Nanobody design against a Bacillota winged helix-turn-helix regulator

An asparagine in a loop near the target's C-terminus marked one edge of the binding site, beside a patch of hydrophobic side chains and two helices. The target was a winged helix-turn-helix transcriptional regulator from Bacillota, and the binder was a 126-residue nanobody, numbered sequentially along its chain. All structures and binding effects described here were computed rather than observed.

Target sequence: MSGDEAGVNNGDDIRDDSDTDIEANSKKILNAISAEPKATQKRLAEATGLSTRTISREIKNLRDSGIICRIGSDRSGFWKINNCKG

Starting nanobody, the first lead: QVQLVESGGGLVQAGGSLRLSCAASGNLFFVKTMGWYRQTPGSQRELVATIEVILGTFAGNTNYVDSVKGRFTISGDNAKNTVYLQMSSLKPEDTAVYYCNLVSYKVRGGREYDYWGQGTQVTVSS

Modelled complex:
Amino acid sequence: MSGDEAGVNNGDDIRDDSDTDIEANSKKILNAISAEPKATQKRLAEATGLSTRTISREIKNLRDSGIICRIGSDRSGFWKINNCKG
Amino acid sequence: QVQLVESGGGLVQAGGSLRLSCAASGNLFFVKTMGWYRQTPGSQRELVATIEVILGTFAGNTNYVDSVKGRFTISGDNAKNTVYLQMSSLKPEDTAVYYCNLVSYKVRGGREYDYWGQGTQVTVSS
């Protein structure tokens, strides 16, 4: 018997602020990467207006998910979006 | 959550053409691939064609099983969140249930999810 409930118990609140913030930050970062594939994390923080702590955490999540990978070094490499070999 | 709705299947004579459609509901930004598989009774689902999704757009590489190369074309319409399989020069051996597939990342959890449509029957008569 399944009885699981969303965090609010209504099931109609699809705009959880936490989920919206995570999705928005990931989109900002991915769009910045698309525009500047060679960007360092420092440059990504500057380009997105997000803190370096947020950038570091979101980049780790995106790498772990396999949506991005860094080809080459952090300083002289570039980001690849999708089709990352795992 | 993502839902997939296929359409466009049916009965067609050998040598004919069909276009399958798969409309996806939901946000495609974190989708890795969409594609088509097919299955006959007693067999495993087999890859037919895939298209990579890049930042929610159908702009990535396509891939095809050898038996359909030159006959089938996968494409997408970003405005409609819809993937198409244009099938031409159909053969009786193309008869199968065709399933739309979507592989998505869940950024929060860091794992891939497979979503499947309900399938649409394609029958090619000789």
């Amino acid at each position: 018997m399944s009885g699981d409930e969303a965090g609010v118990n209504n099931g109609d609140d699809i705009r959880d602020d936490s989920d919206t913030d995570i999705e928005a930050n990931s989109k900002k970062i991915l769009n910045a990467i698309s525009a500047e594939p060679k960007a360092t994390q420092k440059r990504l923080a500057e380009a997105t207006g997000l803190s370096t702590r947020t950038i570091s955490r979101e980049i780790k999540n995106l790498r772990d998910s396999g949506i991005i990978c860094r080809i080459g070094s952090d300083r002289s490499g570039f980001w690849k979006i999708n089709n990352c070999k795992g | 959550q993502v839902q997939l709705v296929e359409s466009g299947g049916g009965l067609v004579q050998a040598g004919g053409s069909l276009r399958l459609s798969c409309a996806a509901s939901g946000n495609l930004f974190f989708v890795k691939t969409m594609g088509w598989y097919r299955q006959t009774p007693g067999s495993q689902r087999e890859l037919v064609a895939t298209i990579e999704v890049i930042l929610g757009t159908f702009a990535g590489n396509t891939n095809y099983v050898d038996s359909v190369k030159g006959r089938f074309t996968i494409s997408g319409d970003n405005a409609k969140n819809t993937v198409y399989l244009q099938m031409s020069s159909l053969k009786p051996e193309d008869t199968a249930v065709y399933y739309c597939n979507l592989v998505s990342y869940k950024v929060r959890g860091g794992r891939e999810y497979d979503y499947w449509g309900q399938g649409t029957q394609v029958t090619v008569s000789s």

That asparagine, target Asn82, met CDR2 and CDR3, while CDR1 lay against the helix carrying target Leu30. Every mutation below was made in the nanobody.

The first variant was p.Thr33Ser + p.Leu55Ile + p.Thr57Asn + p.Val103Leu. Only Leu55, in CDR2, had made steady contact, against target Leu30 and Ile81. Binding was predicted to be weaker than that of the current lead. No reliable pose emerged. Isoleucine's branching near the backbone may have fitted poorly, but its effect was not isolated.

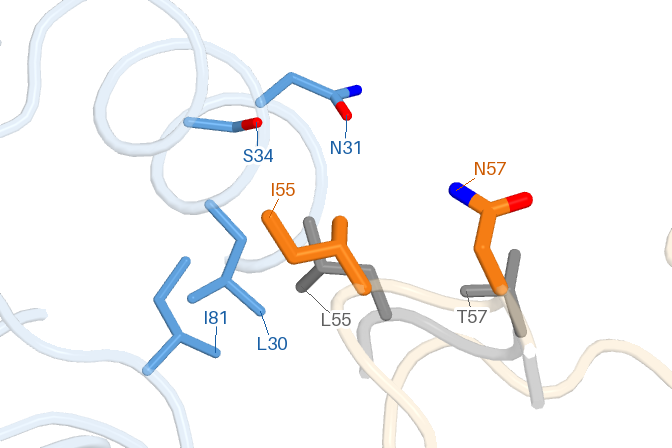
Mutations p.Leu55Ile + p.Thr57Asn near target Leu30, Asn31, Ser34 and Ile81, with old side chains gray, new ones orange and target residues blue. In every panel, a dashed line is a polar contact in that particular model; the text follows the consensus of the predictions, so the two can differ.

In CDR1, p.Asn27Glu + p.Phe30Lys replaced an asparagine that grazed target Lys27 and a ring resting on target Glu23, Ser26, Leu30 and Ile67. Predicted affinity fell sharply. The binder could not be placed with confidence, plausibly because a charged lysine suited this largely hydrophobic patch poorly.

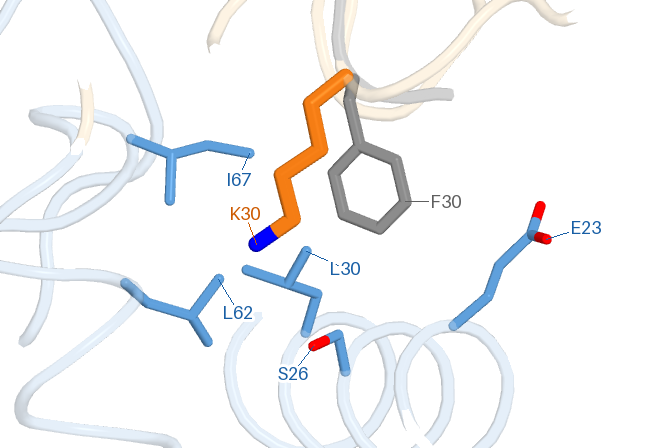
Mutation p.Phe30Lys, overlaid on the earlier pose, with target Glu23, Ser26, Leu30 and Ile67.

The single mutation p.Arg108Leu removed a CDR3 arginine that formed a salt bridge with target Asp19 and leaned on target Ile22. Once it was introduced, the nanobody became a much weaker binder in the model. Its pose was uncertain, suggesting that this version of the loop depended on the salt bridge.

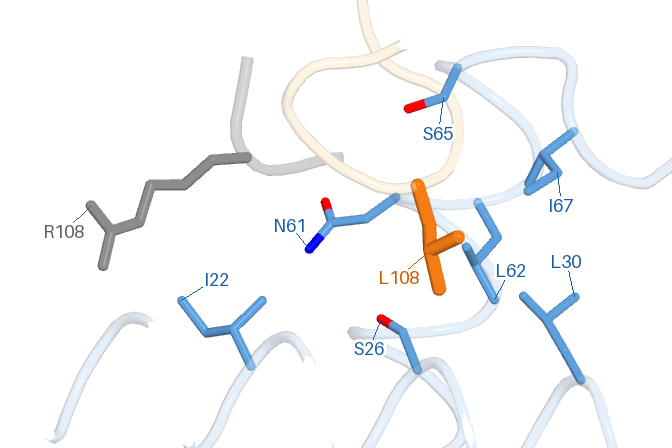
Mutation p.Arg108Leu, overlaid on the earlier pose, with target Ile22, Ser26, Asn61 and Ser65.

In p.Val107Phe + p.Gly110Lys, the original valine had brushed target Ser26, Asn61, Leu62 and Ser65, and the glycine target Asp64 and Ser65. The pair was predicted to be roughly affinity-neutral. Phe107 settled against target Ser26, Asn61, Leu62 and Ile67, while Lys110 found no steady partner. The extra packing brought no evident net benefit.

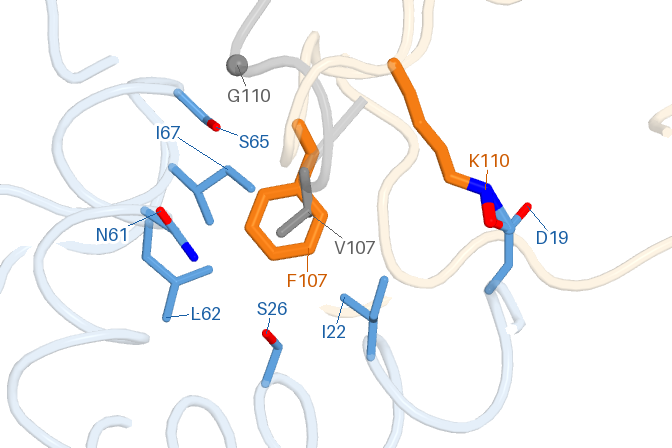
Mutations p.Val107Phe + p.Gly110Lys with target Ser26, Asn61, Leu62, Ser65 and Ile67.

The variant p.Phe29Ser + p.Leu55Phe + p.Tyr105Lys + p.Gly110Tyr altered all three CDRs. Besides the Leu55 and Gly110 contacts, it affected Phe29, lying on target Lys27 and Leu30, and Tyr105, which covered target Ser65, Gly66, Ile67 and Asn82 and hydrogen-bonded to the last. It was flagged as probably far looser than the current lead. No dependable pose was found, perhaps because two aromatic anchors disappeared together.

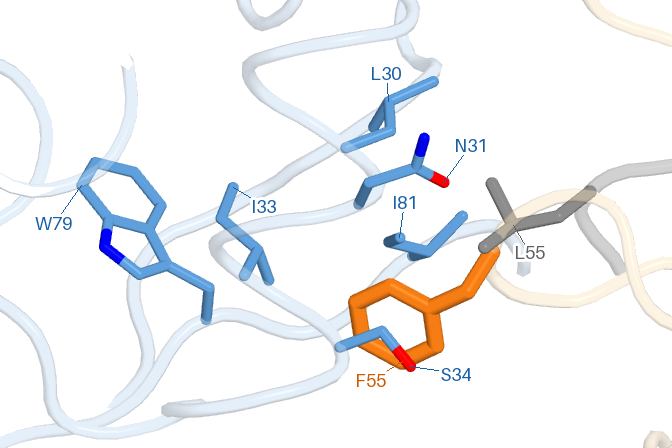
Mutation p.Leu55Phe with target Leu30, Asn31, Ser34 and Ile81.

On its own, p.Gly110Asp put an acid where glycine had skimmed target Asp64 and Ser65. This variant was expected to bind much more weakly than the current lead. The modelled complex was unreliable, and repulsion from target Asp64 was one possible cause.

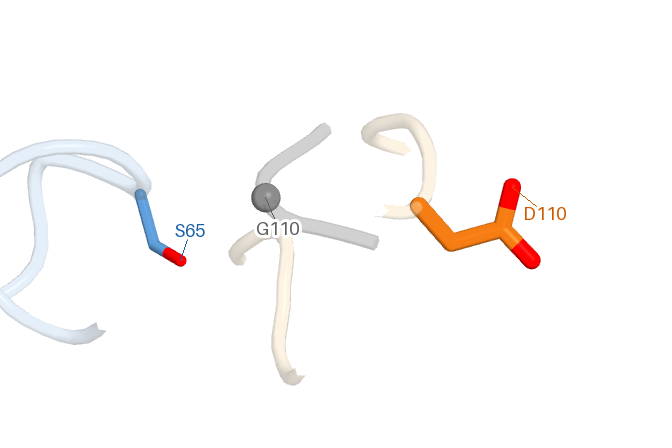
Mutation p.Gly110Asp, overlaid on the earlier pose, beside target Ser65.

The pair p.Lys106Thr + p.Gly110Pro changed the same glycine and a CDR3 lysine that only grazed target Ser65. Computed affinity rose, and the variant became the current lead. Contacts stayed light, with Thr106 near target Ser65 and Pro110 near target Asp64, Ser65 and Lys85. They did not explain the gain, though a stiffer loop might have.

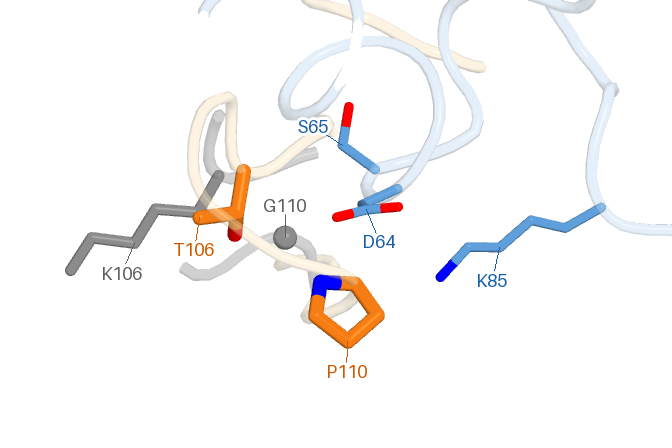
Mutations p.Lys106Thr + p.Gly110Pro with target Asp64, Ser65 and Lys85.

Next, p.Val107Leu lengthened a side chain that now rested on target Ile22. With it, the nanobody became a tighter binder in the model, and the mutation was carried forward. Leu107 reached both Ile22 and Glu23 of the target, and binder Tyr105 packed against target Ser65. The longer hydrophobic side chain presumably filled the space beside the helix better.

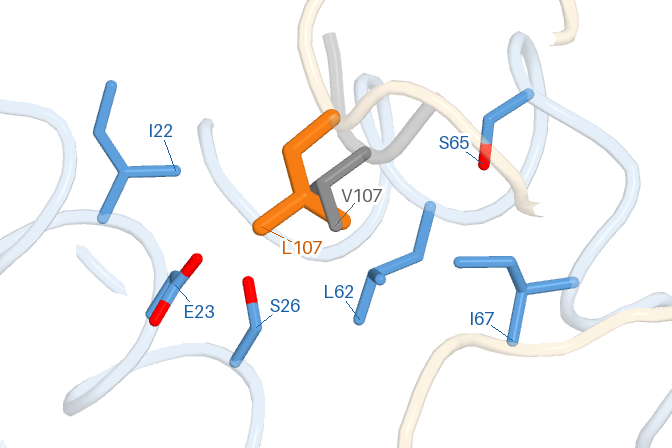
Mutation p.Val107Leu with target Ile22, Glu23, Ser26, Leu62 and Ile67.

The variant p.Asn27Ser + p.Val53Ile + p.Leu55Ile + p.Tyr105Trp revisited Asn27, Leu55 and Tyr105, which by now also hydrogen-bonded to the backbone of target Asn83. Val53 had bonded through its own backbone to target Asn82. The set was predicted to be strongly affinity-reducing. Ile53 and Trp105 kept their bonds to target Asn82, but Trp105 lacked the bond to Asn83, Ile55 lost target Leu30, and Ser27 made no steady contact. Binder Glu52 also stopped packing on target Asn83. These losses apparently outweighed new contacts from binder Phe29 and Thr106 to target Asn31 and Ser65, respectively.

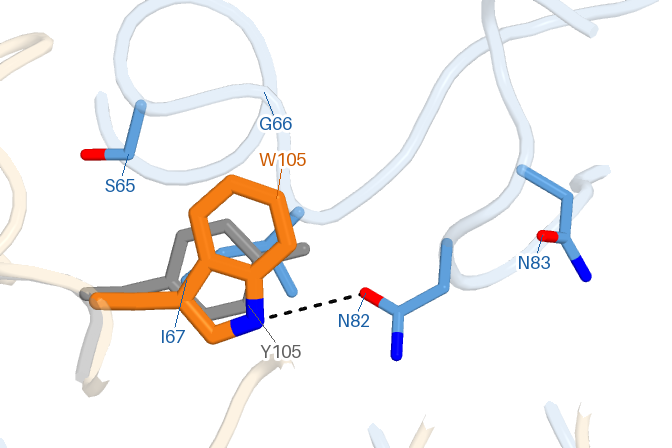
Mutation p.Tyr105Trp with target Ser65, Gly66, Ile67, Asn82 and Asn83.

In CDR2, p.Glu52His replaced a glutamate that touched and hydrogen-bonded to target Asn83. It was flagged as probably looser than the current lead. His52 lay against target Asn82 and Asn83 without that bond, and binder Tyr105 lost its packing on target Ser65. Glutamate's flexible reach and carboxylate seemed better matched to the asparagine.

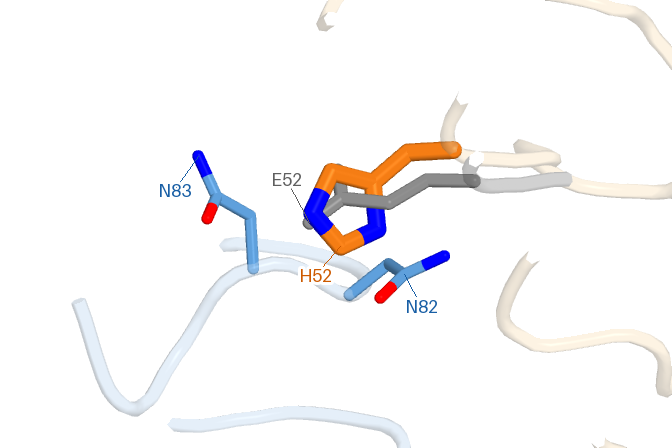
Mutation p.Glu52His with target Asn82 and Asn83.

In p.Glu52Asp + p.Val53Ser + p.Gly56Asp + p.Leu107Val, the affected contacts were those of Glu52 with target Asn83, Val53 with target Asn82, and Leu107 with target Ile22 and Glu23; Gly56 had no steady partner. Far weaker binding than the current lead's was predicted. No trustworthy pose resulted. Shortening residues 52 and 107 may have loosened both sides of the interface.

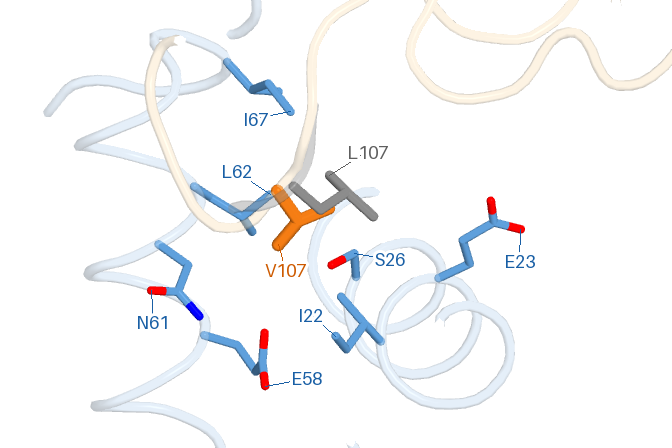
Mutation p.Leu107Val, overlaid on the earlier pose, with target Ile22, Glu23, Ser26 and Leu62.

The variant p.Glu52Leu + p.Ile54Met + p.Tyr105Trp + p.Leu107Ser replaced three residues gathered at target Asn82 and Asn83, plus the leucine on target Ile22 and Glu23. Modelled affinity dropped steeply. The pose was unresolved, although leucine could not have supplied the glutamate's hydrogen bond, nor serine the leucine's hydrophobic bulk.

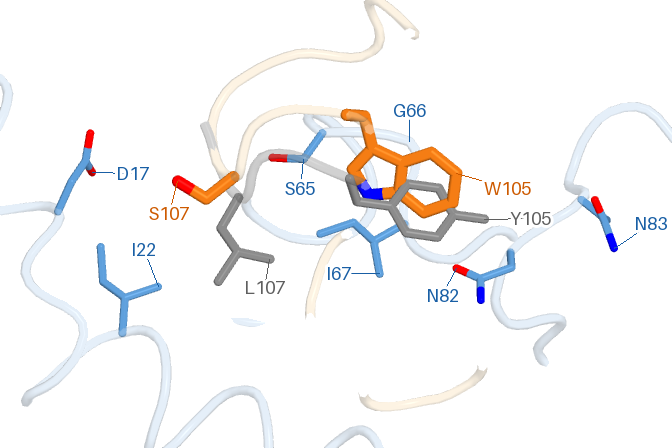
Mutations p.Tyr105Trp + p.Leu107Ser with target Ile22, Ser65, Ile67, Asn82 and Asn83.

With p.Asn27Tyr, a ring replaced the CDR1 asparagine that just reached target Lys27. The nanobody became a much weaker binder in the prediction. Yet Tyr27 packed against and hydrogen-bonded to that lysine, and binder Thr106 gained a backbone bond to target Ser65. The contacts did not account for the decline.

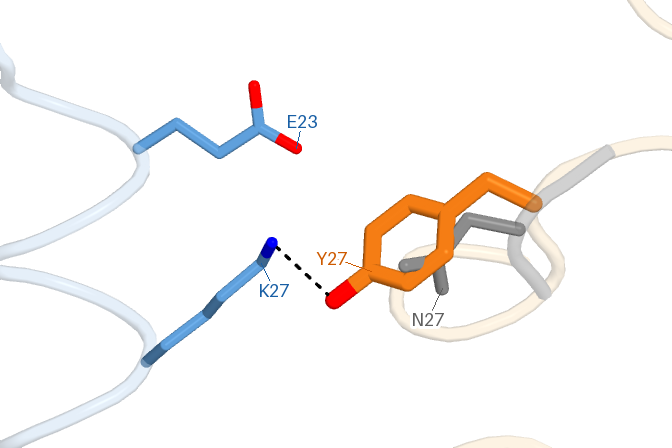
Mutation p.Asn27Tyr with target Glu23 and Lys27.

The pair p.Ile54Val + p.Leu55Glu changed the CDR2 residues lying on target Asn82 and on target Leu30 and Ile81, respectively. It was computed to be strongly affinity-reducing. No credible pose remained, possibly because a carboxylate was costly to bury between hydrophobic side chains.

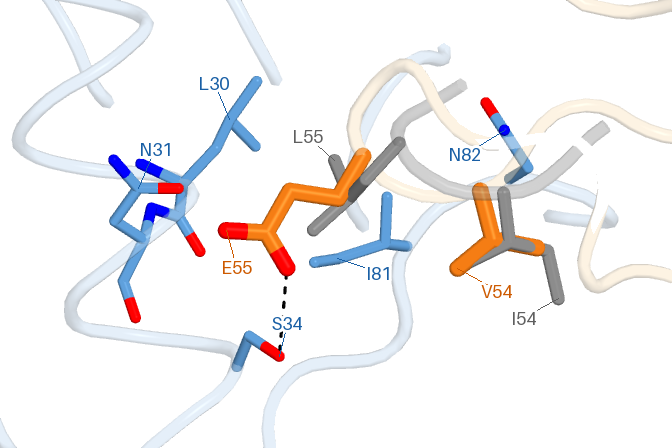
Mutations p.Ile54Val + p.Leu55Glu with target Leu30, Ile81 and Asn82.

In p.Phe30Leu + p.Leu55Ile, both original residues had touched target Leu30, with Phe30 also on target Glu23, Ser26 and Lys27, and Leu55 on target Ile81. The pair was flagged as probably far looser than the current lead. It could not be positioned reliably. Both replacements were hydrophobic, so shape seemed to matter too.

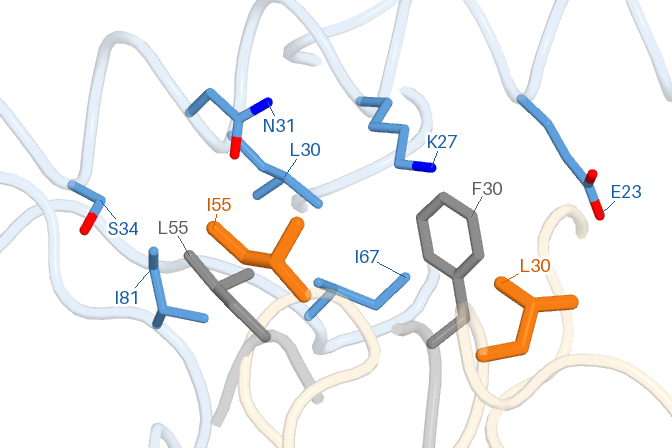
Mutations p.Phe30Leu + p.Leu55Ile with target Glu23, Lys27, Leu30 and Ile81.

The variant p.Thr33Ser + p.Arg108Leu + p.Gly109Pro + p.Arg111Gly mainly reworked CDR3. Arg108 now only brushed target Asp17, Asp19 and Ile22, Gly109 grazed target Asp64 and Ser65, and Thr33 and Arg111 had no steady contacts. It was expected to bind more strongly than the current lead, which it replaced. Leu108 packed on target Ile22, Gly111 skimmed target Ser65, and Ser33 and Pro109 made no steady contact. Binder Leu107 gained a backbone bond to target Asn61, Pro110 packed on that residue, and Phe29 reached target Asn31. Leucine at 108 may have been acceptable this time because the salt bridge was already gone and the loop had changed, but no single mutation could be credited.

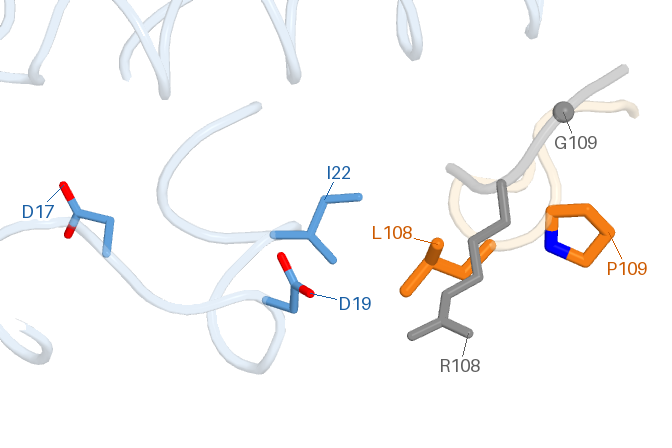
Mutations p.Arg108Leu + p.Gly109Pro with target Asp17, Asp19 and Ile22.

This was the best design overall, with a confidently modelled interface and far stronger predicted binding than the start. It carried p.Thr33Ser + p.Lys106Thr + p.Val107Leu + p.Arg108Leu + p.Gly109Pro + p.Gly110Pro + p.Arg111Gly.

Final sequence: QVQLVESGGGLVQAGGSLRLSCAASGNLFFVKSMGWYRQTPGSQRELVATIEVILGTFAGNTNYVDSVKGRFTISGDNAKNTVYLQMSSLKPEDTAVYYCNLVSYTLLPPGEYDYWGQGTQVTVSS

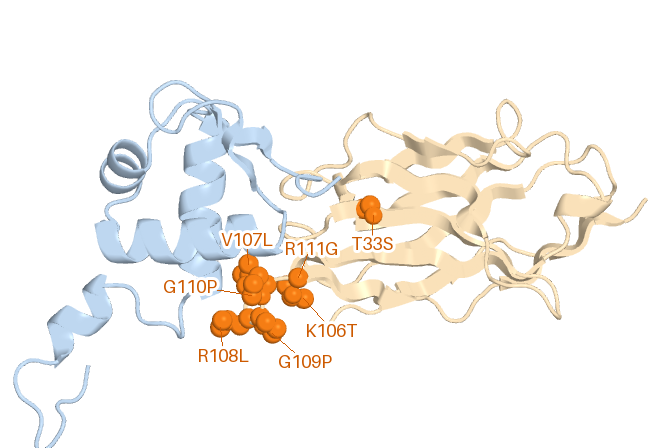
The final complex, with the target pale blue, the binder pale orange and side chains differing from the start as orange spheres.

The predictions favored covering target Leu30, Ile67 and Ile81 with binder Phe29, Phe30 and Leu55, although these positions were only changed in combination. Target Asn82 and Asn83 were best served by hydrogen bonds from binder Glu52 and Tyr105, supported by the backbones of Lys32 and Val53 and packing from Ile54. In CDR3, the models preferred leucine at 107 against target Ile22, and a proline-containing loop with Pro110 on target Asn61, Asp64 and Ser65. They argued against charges in the hydrophobic patch, isoleucine at 55, histidine at 52, tyrosine at 27, aspartate at 110, and removing Arg108 while it still formed a salt bridge.